# Refining an antibody Fv against PyrR

On the bifunctional protein PyrR from Nitrosococcus oceani, this antibody Fv covers a helix bearing charged, polar and hydrophobic side chains, along with nearby loops and part of a strand. Every structure and binding outcome described here is computed rather than measured.

Target: MNIPQPVSLNIDALFRNLATGLNQRMAEQERNKPAMIGIHTGGVWVAERLLNQLDNLVSDPLGVLNIAYYRDDFTRIGMHPQVQPSQLPFSVADRHIILVDDVLYTGRTVRAALNEIFDYGRPASVTLAALVERAGRELPIQADVVGHHLDLAPNEQVKLTGPDPLQFSIQYIDPTE

Starting Fv: VH: QVQLQESGPGLVKPSETLSLTCTVSGFSISGYSVHWVRQAPGKGLEWLGVINGSGSTYYNTPFTSRLTISVDTSKNQFSLKLSSVTAADTAVYYCARQLVFPLDHWGQGTLVTVSS VL: EIVLTQSPDFQSVTPKEKVTITCRASQSFSFWLHWYQQKPDQSPKLLIKHVSELVSGIPSRFSGSGSGTDFTLTINSLEAEDAATYYCQQGLSYPWTFGQGTKLEIK

The two are predicted to dock like this:
């Protein structure tokens, strides 16, 4: 049986890496007053912590994307549970967007998030930030800024729990499911 | 366990500066925003302002000329200074942590009375 | 600035009755509306977040609903310990604002 195990990661150091990389990238590209969007659920937790470490407090609240209909686990359980809609409290059009996820794996979640963002409008840019990334990419999608590369075996998955404390755990995938 | 505790003088003379400290534990303040809210006796809640872990602030409009909110991450402390106080500034002052939008933990509050 | 107007300002209620408190916003929004409970001589306590999400540890007799400009806090079977002042709060835009409060007392 798969038993989640804590991963020994210094979360504060990962956030410092991510915030430093984002601040540098935004300044170098002259992307002023960006808006931030977190992918529900773990991406929202990461995005809030990250926003609190940026150099300027933005008056726009953090946007929330809920893309649960695009995840495979809903198709396995049949009838979808009630899913809250995405909440973007700002115009996407011509904005510089920072899209945040907790774990970048296959890229499928990010692709769905990008589709939804562009349904709201055409942003001036989208910068992808992930707290961790792992191998197993299935799409031509790469994060612009990453907190840490986590080496996992193919039968391992990582899950972020939170919102406080934030902690990663490893879960082993049973191939007969 | 997340805790916030306000402290400071309970009595401040008119025209002087009110100074309060919010000491926190159970979370890394660099990753969170803290808000200040006050409540005059028998009245409702009034939002004063917010500071994030990098020191960026936003103040409620009536207070922009008098209010300073700051953070000292090495001491796990937030501070509030309100200058040129009058009797209208008599209130219980709260600090509160923001988590996933709302204010999820509040300090116990400290009463500040402005009187000669 | 978003103004929140609660109704009623005060209500004297009998235990086990259903209580409804409304919060009307000066502009339309959703999601960033939260409810707090404040018992006498205590700090406010987060009760409901994001319009309708009950906070862990809060009794299920509390519920929230609404959208646009009209939001509602409901207590389905009032208990004596629910005597308190209730505030709605918007976190959509700075400055953050609270409703003026609704005080519930037990008959």
């Amino acid at each position: 049986m798969n038993i989640p195990q804590p991963v020994s990661l210094n979360i504060d150091a990962l956030f410092r890496n991510l915030a430093t990389g984002l601040n540098q990238r935004m300044a170098e590209q002259e992307r002023n007053k960006p808006a931030m969007i977190g992918i529900h659920t773990g991406g929202v937790w990461v995005a809030e912590r990250l926003l609190n470490q940026l150099d300027n407090l933005v008056s726009d609240p953090l946007g929330v994307l809920n893309i649960a209909y695009y995840r495979d686990d809903f198709t396995r359980i049949g009838m979808h549970p009630q899913v809250q809609p995405s909440q973007l409290p700002f115009s996407v059009a011509d904005r510089h967007i920072i899209l945040v996820d907790d774990v970048l794996y296959t890229g499928r979640t990010v692709r769905a998030a990008l589709n939804e963002i562009f349904d709201y409008g055409r942003p001036a840019s989208v910068t992808l930030a992930a707290l961790v990334e792992r191998a197993g990419r299935e799409l031509p999608i790469q994060a612009d800024v990453v907190g840490h590369h986590l080496d996992l075996a193919p039968n391992e998955q990582v899950k972020l729990t939170g919102p406080d404390p934030l902690q990663f755990s490893i879960q082993y995938i049973d191939p007969t499911e | 366990q997340v805790q916030l505790q306000e402290s400071g003088p309970g009595l401040v003379k008119p025209s002087e500066t009110l100074s309060l400290t919010c000491t926190v534990s159970g979370f890394s303040i660099s990753g969170y925003s803290v808000h200040w809210v006050r409540q005059a006796p028998g009245k409702g809640l009034e939002w004063l302002g917010v500071i994030n872990g990098s020191g960026s602030t936003y103040y409620n409009t009536p207070f922009t000329s008098r209010l300073t909110i700051s953070v000292d991450t090495s001491k796990n402390q937030f501070s509030l200074k309100l200058s040129s106080v009058t009797a209208a500034d008599t209130a219980v002052y709260y600090c509160a942590r923001q988590l996933v939008f709302p204010l999820d933990h509040w300090g116990q509050g400290t009463l500040v009375t402005v009187s000669s | 600035e978003i103004v929140l107007t609660q109704s009623p300002d005060f209500q004297s209620v009998t235990p086990k009755e259903k209580v409804t408190i409304t919060c009307r916003a000066s502009q339309s929004f959703s999601f960033w509306l939260h409810w707090y409970q404040q018992k006498p001589d205590q700090s406010p306590k987060l009760l409901i977040k994001h319009v309708s999400e009950l906070v862990s540890g809060i009794p299920s007799r509390f519920s929230g609903s609404g959208s646009g400009t009209d939001f509602t806090l409901t207590i389905n079977s009032l208990e004596a310990e629910d005597a308190a002042t209730y505030y709605c709060q918007q976190g959509l835009s700075y400055p953050w604002t609270f409703g003026q409060g609704t005080k519930l007392e037990i008959k």

Numbering is sequential along each chain, not by an antibody scheme. Binder residues are marked VH or VL; all others belong to the target.

Initially, the first two VH loops meet target Asn52, while the third reaches Glu48, Pro163 and Asp164. The first VL loop rests against Gln87. This design is the current lead until a variant improves on it.

## Round 1: VH G31N and VL F31T

VH Gly31 hydrogen-bonds through its backbone to target Asn52, and VL Phe31 lies against Gln87. Put simply, these mutations are predicted to make the binder stick far less tightly, and both are dropped.

The variant has no reliable modelled placement, so its contacts cannot explain the loss or show which mutation is responsible.

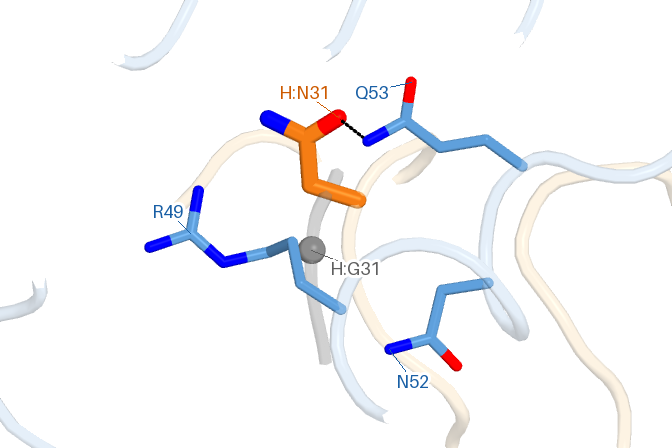
VH G31N is shown near target Arg49, Asn52 and Gln53, with the old residue in gray, the new side chain in orange and target residues in blue. Throughout, dashed lines are the polar contacts of just the one model drawn; the text follows the consensus of the predictions, so the two can differ.

## Round 2: VH Q98N and VL F31Q

VH Gln98 only grazes Glu48, while VL Phe31 contacts Gln87. The predicted complex bearing these mutations is much looser than with the current lead, which stays.

Again the binding position is uncertain. Both variants so far put a polar side chain at VL 31, which may mean that this site prefers a hydrophobic one, although neither tests that change alone.

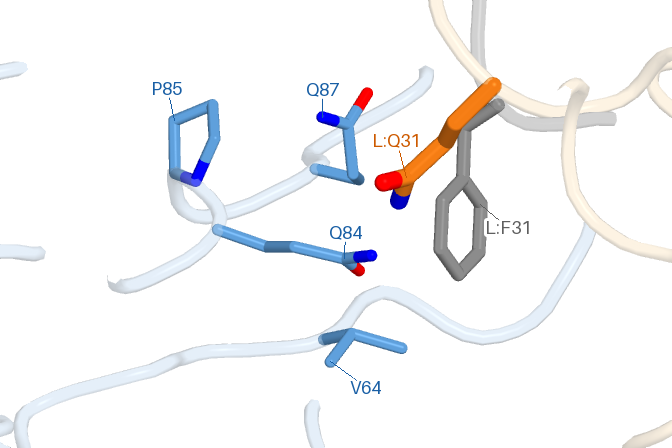
VL F31Q, overlaid on the earlier design's pose, is shown with target Val64, Gln84, Pro85 and Gln87.

## Round 3: VH S33T and VH S56D

VH Ser33 hydrogen-bonds to target Asn52. VH Ser56 bonds to the Asp55 backbone and touches Asn56 and Leu57. Given these mutations, predicted binding drops sharply, and neither is kept.

No dependable arrangement emerges. The new aspartate could be repelled by Asp55, but that is an inference from the earlier structure.

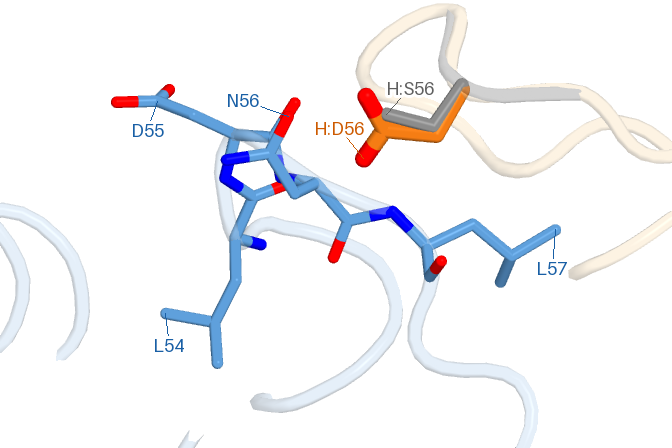
VH S56D, overlaid on the earlier design's pose, is shown with target Leu54, Asp55, Asn56 and Leu57.

## Round 4: VH G31N, VH S33F and VH S54A

All three original residues hydrogen-bond to target Asn52, and VH Ser54 also touches Gln53 and bonds to the Leu54 backbone. Put simply, the trio is predicted to make the binder stick far more tightly. This variant becomes the current lead.

VH Asn31 adds a hydrogen bond to Asp12 and leans on Arg49. VH Phe33 covers Glu48, Leu51 and Asn52 on the helix, and VH Ala54 meets Asp55. All three bond to target Asn52 through their backbones. VH Ser30 and VH Asn52 also gain hydrogen bonds, though some packing is lost elsewhere, including that of VL Phe31 against Gln87.

An aromatic ring covering the helix, surrounded by hydrogen bonds, plausibly explains the gain, but no single mutation can take credit. VH G31N also appears in round 1 with the opposite outcome, so its partners matter.

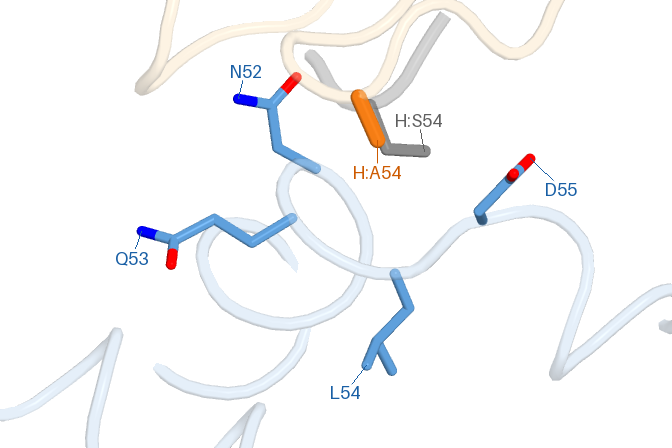
VH S54A is shown with target Asn52, Gln53, Leu54 and Asp55.

## Round 5: VH A54H and VH R97V

VH Ala54 bonds to the backbone of target Asn52 and touches Asp55, while VH Arg97 forms a salt bridge with Asp164. The mutated complex is expected to be much looser than with the current lead, so the pair is discarded.

The prediction settles on no clear geometry. Valine cannot form the salt bridge, and histidine may crowd a close backbone contact; either could be costly.

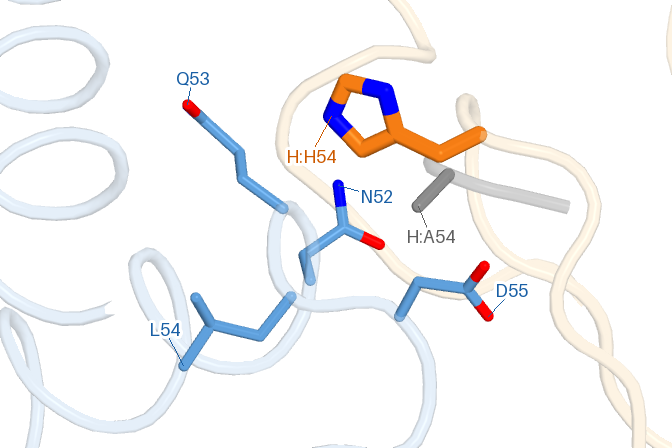
VH A54H, overlaid on the earlier design's pose, is shown with target Asn52, Gln53, Leu54 and Asp55.

## Round 6: VL F29H, VL S30Y and VL F31G

VL Phe29 brushes Gln87, VL Ser30 hydrogen-bonds to it, and VL Phe31 now rests on His40 and Val64. With these mutations, computed binding drops, and the current lead stands.

VL Tyr30 reaches Gln84, Pro85 and Gln87, but VL His29 makes no lasting contact and VL Gly31 only skims Gln87. The second VH loop also loses contacts. Removing the hydrophobic cover from Val64 may outweigh what tyrosine adds.

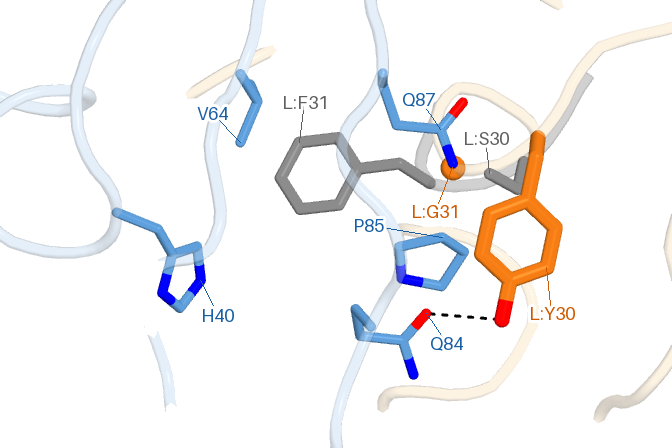
VL S30Y and VL F31G are shown with target His40, Val64, Gln84, Pro85 and Gln87.

## Round 7: VH S30Y and VH N31E

Both original backbones bond to target Asn52, and VH Asn31 also engages Asp12 and Arg49. In short, the mutations make the modelled binder hold far less tightly, and neither is retained.

VH Tyr30 keeps its backbone bond. VH Glu31 gains a salt bridge with Arg49 but brings negative charge close to Asp12, and several hydrogen bonds to target Asn52 disappear. Repulsion and a disturbed network probably cost more than the salt bridge returns.

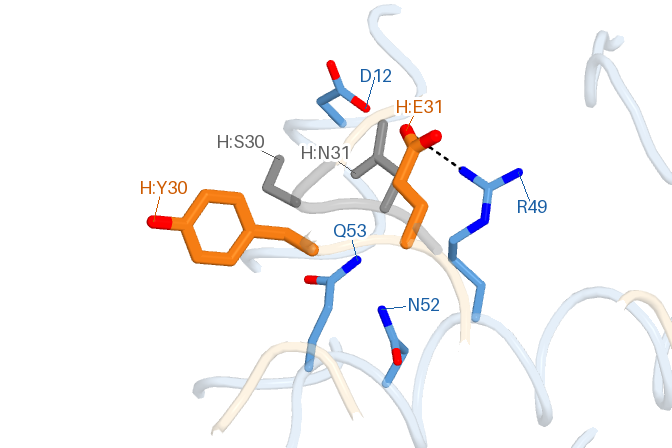
VH N31E and VH S30Y are shown with target Asp12, Arg49, Asn52 and Gln53.

## Round 8: VH S56F and VH L99F

VH Ser56 hydrogen-bonds to Asp55 and the Asn56 backbone, and VH Leu99 sits against Pro163 and Asp164. The complex bearing both phenylalanines is predicted to be far looser than with the current lead, which is kept.

The new contacts cannot be assigned reliably. Phenylalanine lacks serine's hydrogen-bonding hydroxyl, and either ring may be too bulky for its site.

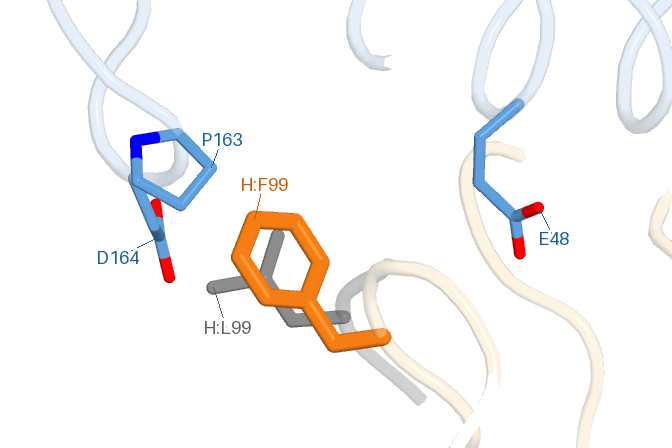
VH L99F is shown with target Glu48, Pro163 and Asp164.

## Round 9: VH G53Y and VH L99M

VH Gly53 bonds through its backbone to target Asn52, while VH Leu99 contacts Pro163 and Asp164. Given this pair, predicted binding falls steeply, and both are set aside.

Both replacements preserve those contacts, and VH Ile29 and VH Ser30 gain backbone bonds. However, VH Asn31 and VH Ala54 lose theirs to target Asn52. Accommodating tyrosine in place of glycine may shift the neighbouring residues.

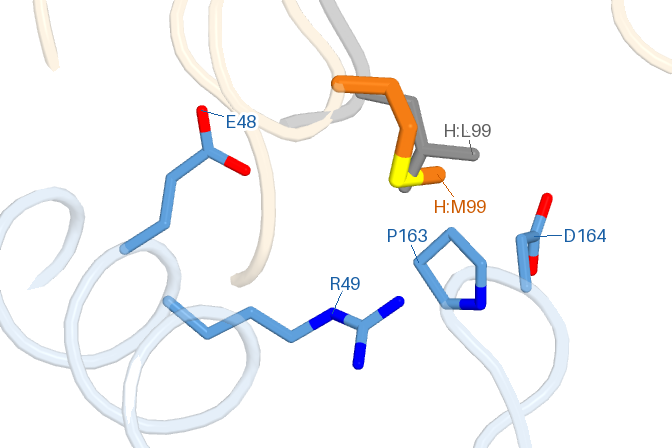
VH L99M is shown with target Glu48, Arg49, Pro163 and Asp164.

## Round 10: VH I29V and VL F31L

VH Ile29 scarcely reaches target Asn52, and VL Phe31 lies on His40 and Val64. Put simply, these mutations are predicted to make the binder stick more tightly. Both enter the current lead.

VH Val29 has no persistent target contact, and VL Leu31 keeps Val64 while giving up His40. The contacts do not explain the gain, though smaller hydrophobic side chains might let the loops settle better.

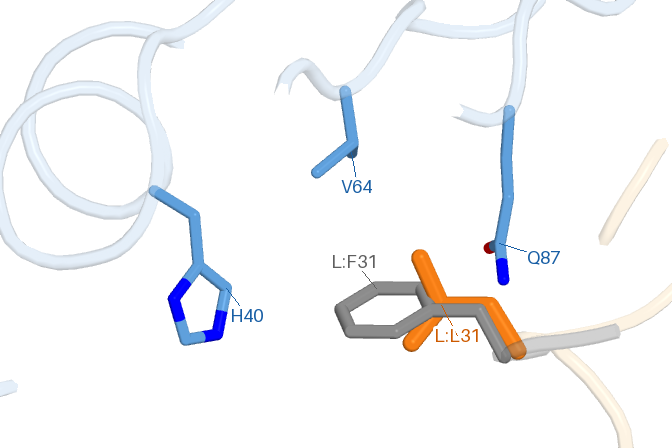
VL F31L is shown with target His40, Val64 and Gln87.

## Round 11: VH P102A and VL S30T

VH Pro102 makes no consistent contact with the target, and VL Ser30 hydrogen-bonds to Gln87. The complex bearing these mutations is expected to be tighter than with the current lead, so both are carried forward.

VL Thr30 nestles against Pro85 and Gln87, bonding to the latter through its backbone. VL Trp32 gains contact with Val44, and VL Leu92 with Pro61. Threonine's extra methyl group may improve packing, while VH Ala102, still without steady contact, could act through loop shape.

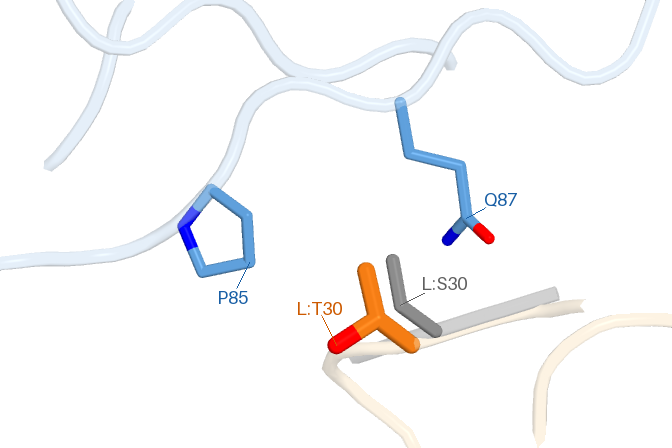
VL S30T is shown with target Pro85 and Gln87.

## Round 12: VH N31H and VH L99Y

VH Asn31 bonds to Asp12 and, through its backbone, to target Arg49 and Asn52. VH Leu99 touches Pro163 and Asp164. With these mutations, modelled binding drops greatly, leaving the current lead unchanged.

VH His31 still meets Asp12 and Arg49 but loses both backbone bonds. VH Tyr99 keeps leucine's partners. The rings may fit less well despite reaching many of the same residues.

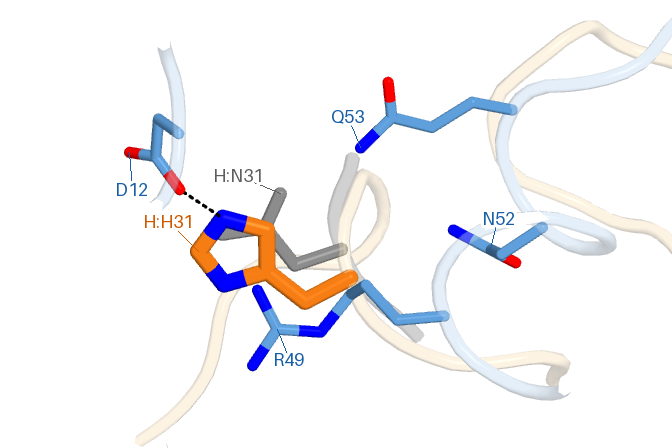
VH N31H is shown with target Asp12, Arg49, Asn52 and Gln53.

## Round 13: VH N31S and VL L31Y

VH Asn31 links target Asp12, Arg49 and Asn52, while VL Leu31 now touches Val64 and Gln84. Put simply, the mutated binder is predicted to stick about as tightly as before, and the current lead stays.

VH Ser31 preserves the hydrogen bonds, suggesting that a small, neutral polar residue suffices. VL Tyr31 adds bonds to Gln84 and Pro85 and packs against Pro85 and Gln87, but VL Thr30 loses its packing there. Gains and losses may cancel.

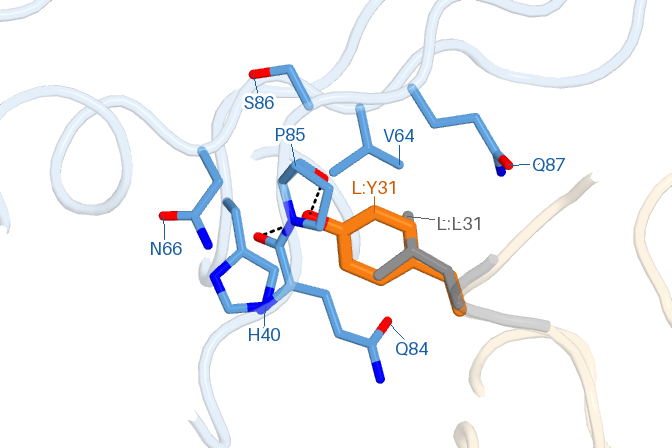
VL L31Y is shown with target residues including Val64, Gln84, Pro85 and Gln87.

## Round 14: VH F33E, VH V100M and VL L31H

VH Phe33 covers target Leu51 and Asn52. VH Val100 touches Trp45 and Pro163 and bonds through its backbone to Glu48, while VL Leu31 meets Val64 and Gln84. The predicted complex with all three mutations is far looser than with the current lead, and none is adopted.

VH Met100 adds packing against Val44 and Glu48, and VL His31 bonds to the Pro85 backbone. However, VH Glu33 loses Leu51 and sits near the like-charged Glu48. That trade is a plausible cause, although it is not tested alone.

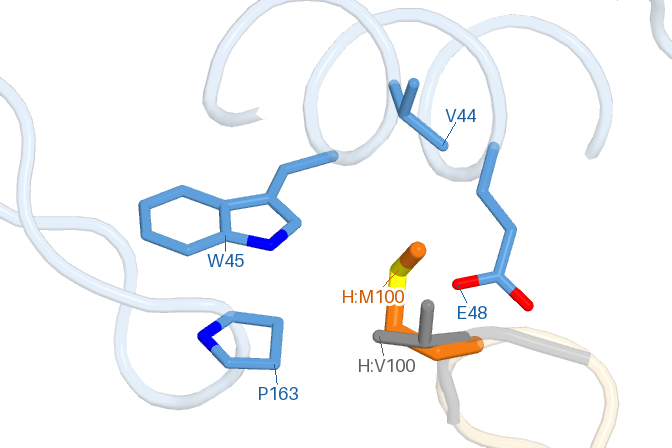
VH V100M is shown with target Val44, Trp45, Glu48 and Pro163.

## The resulting design

The best design comes from round 11 and is predicted to bind far more tightly than the starting Fv, with a confidently modelled interface. It carries I29V, G31N, S33F, S54A and P102A in VH, and S30T and F31L in VL.

Final Fv: VH: QVQLQESGPGLVKPSETLSLTCTVSGFSVSNYFVHWVRQAPGKGLEWLGVINGAGSTYYNTPFTSRLTISVDTSKNQFSLKLSSVTAADTAVYYCARQLVFALDHWGQGTLVTVSS VL: EIVLTQSPDFQSVTPKEKVTITCRASQSFTLWLHWYQQKPDQSPKLLIKHVSELVSGIPSRFSGSGSGTDFTLTINSLEAEDAATYYCQQGLSYPWTFGQGTKLEIK

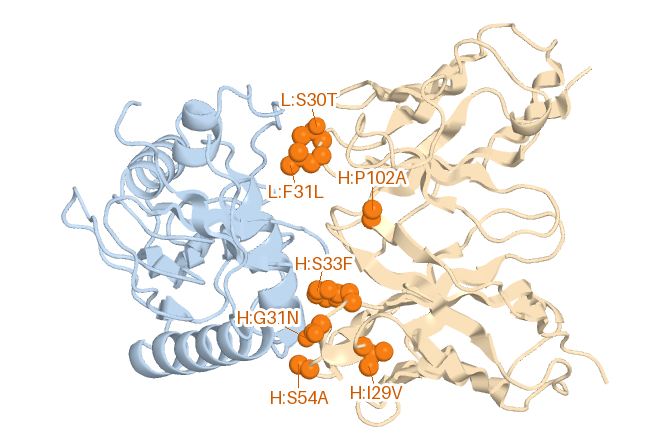
The whole final complex is shown with the target in pale blue, the binder in pale orange and side chains that differ from the start as orange spheres.

## What this target wants from a binder

Because mutations are always tested in groups, preferences at single positions remain inferences. The predictions favor a hydrogen-bond network around target Asn52, built largely from the backbones of VH 30, 31, 33, 53 and 54. It appears best served by asparagine or serine at VH 31, phenylalanine at VH 33 and small residues at VH 53 and 54, with VH Ser56 bonding to nearby Asp55.

In the third VH loop, the favored design pairs VH Arg97 with Asp164 and sets hydrophobic VH Leu99, VH Val100 and VH Phe101 against Pro163, Trp45 and Leu62, with backbone bonds to Glu48. The predictions also favor threonine at VL 30, beside Pro85 and Gln87, and leucine at VL 31, over Val64, where tyrosine seems tolerated.

They disfavor acidic side chains near Asp12, Glu48 or Asp55, loss of the salt bridge to Asp164, bulky additions to the second VH loop and replacement of VH Leu99. Extra contacts appear to be of little use when the backbone bonds around target Asn52 are lost in exchange.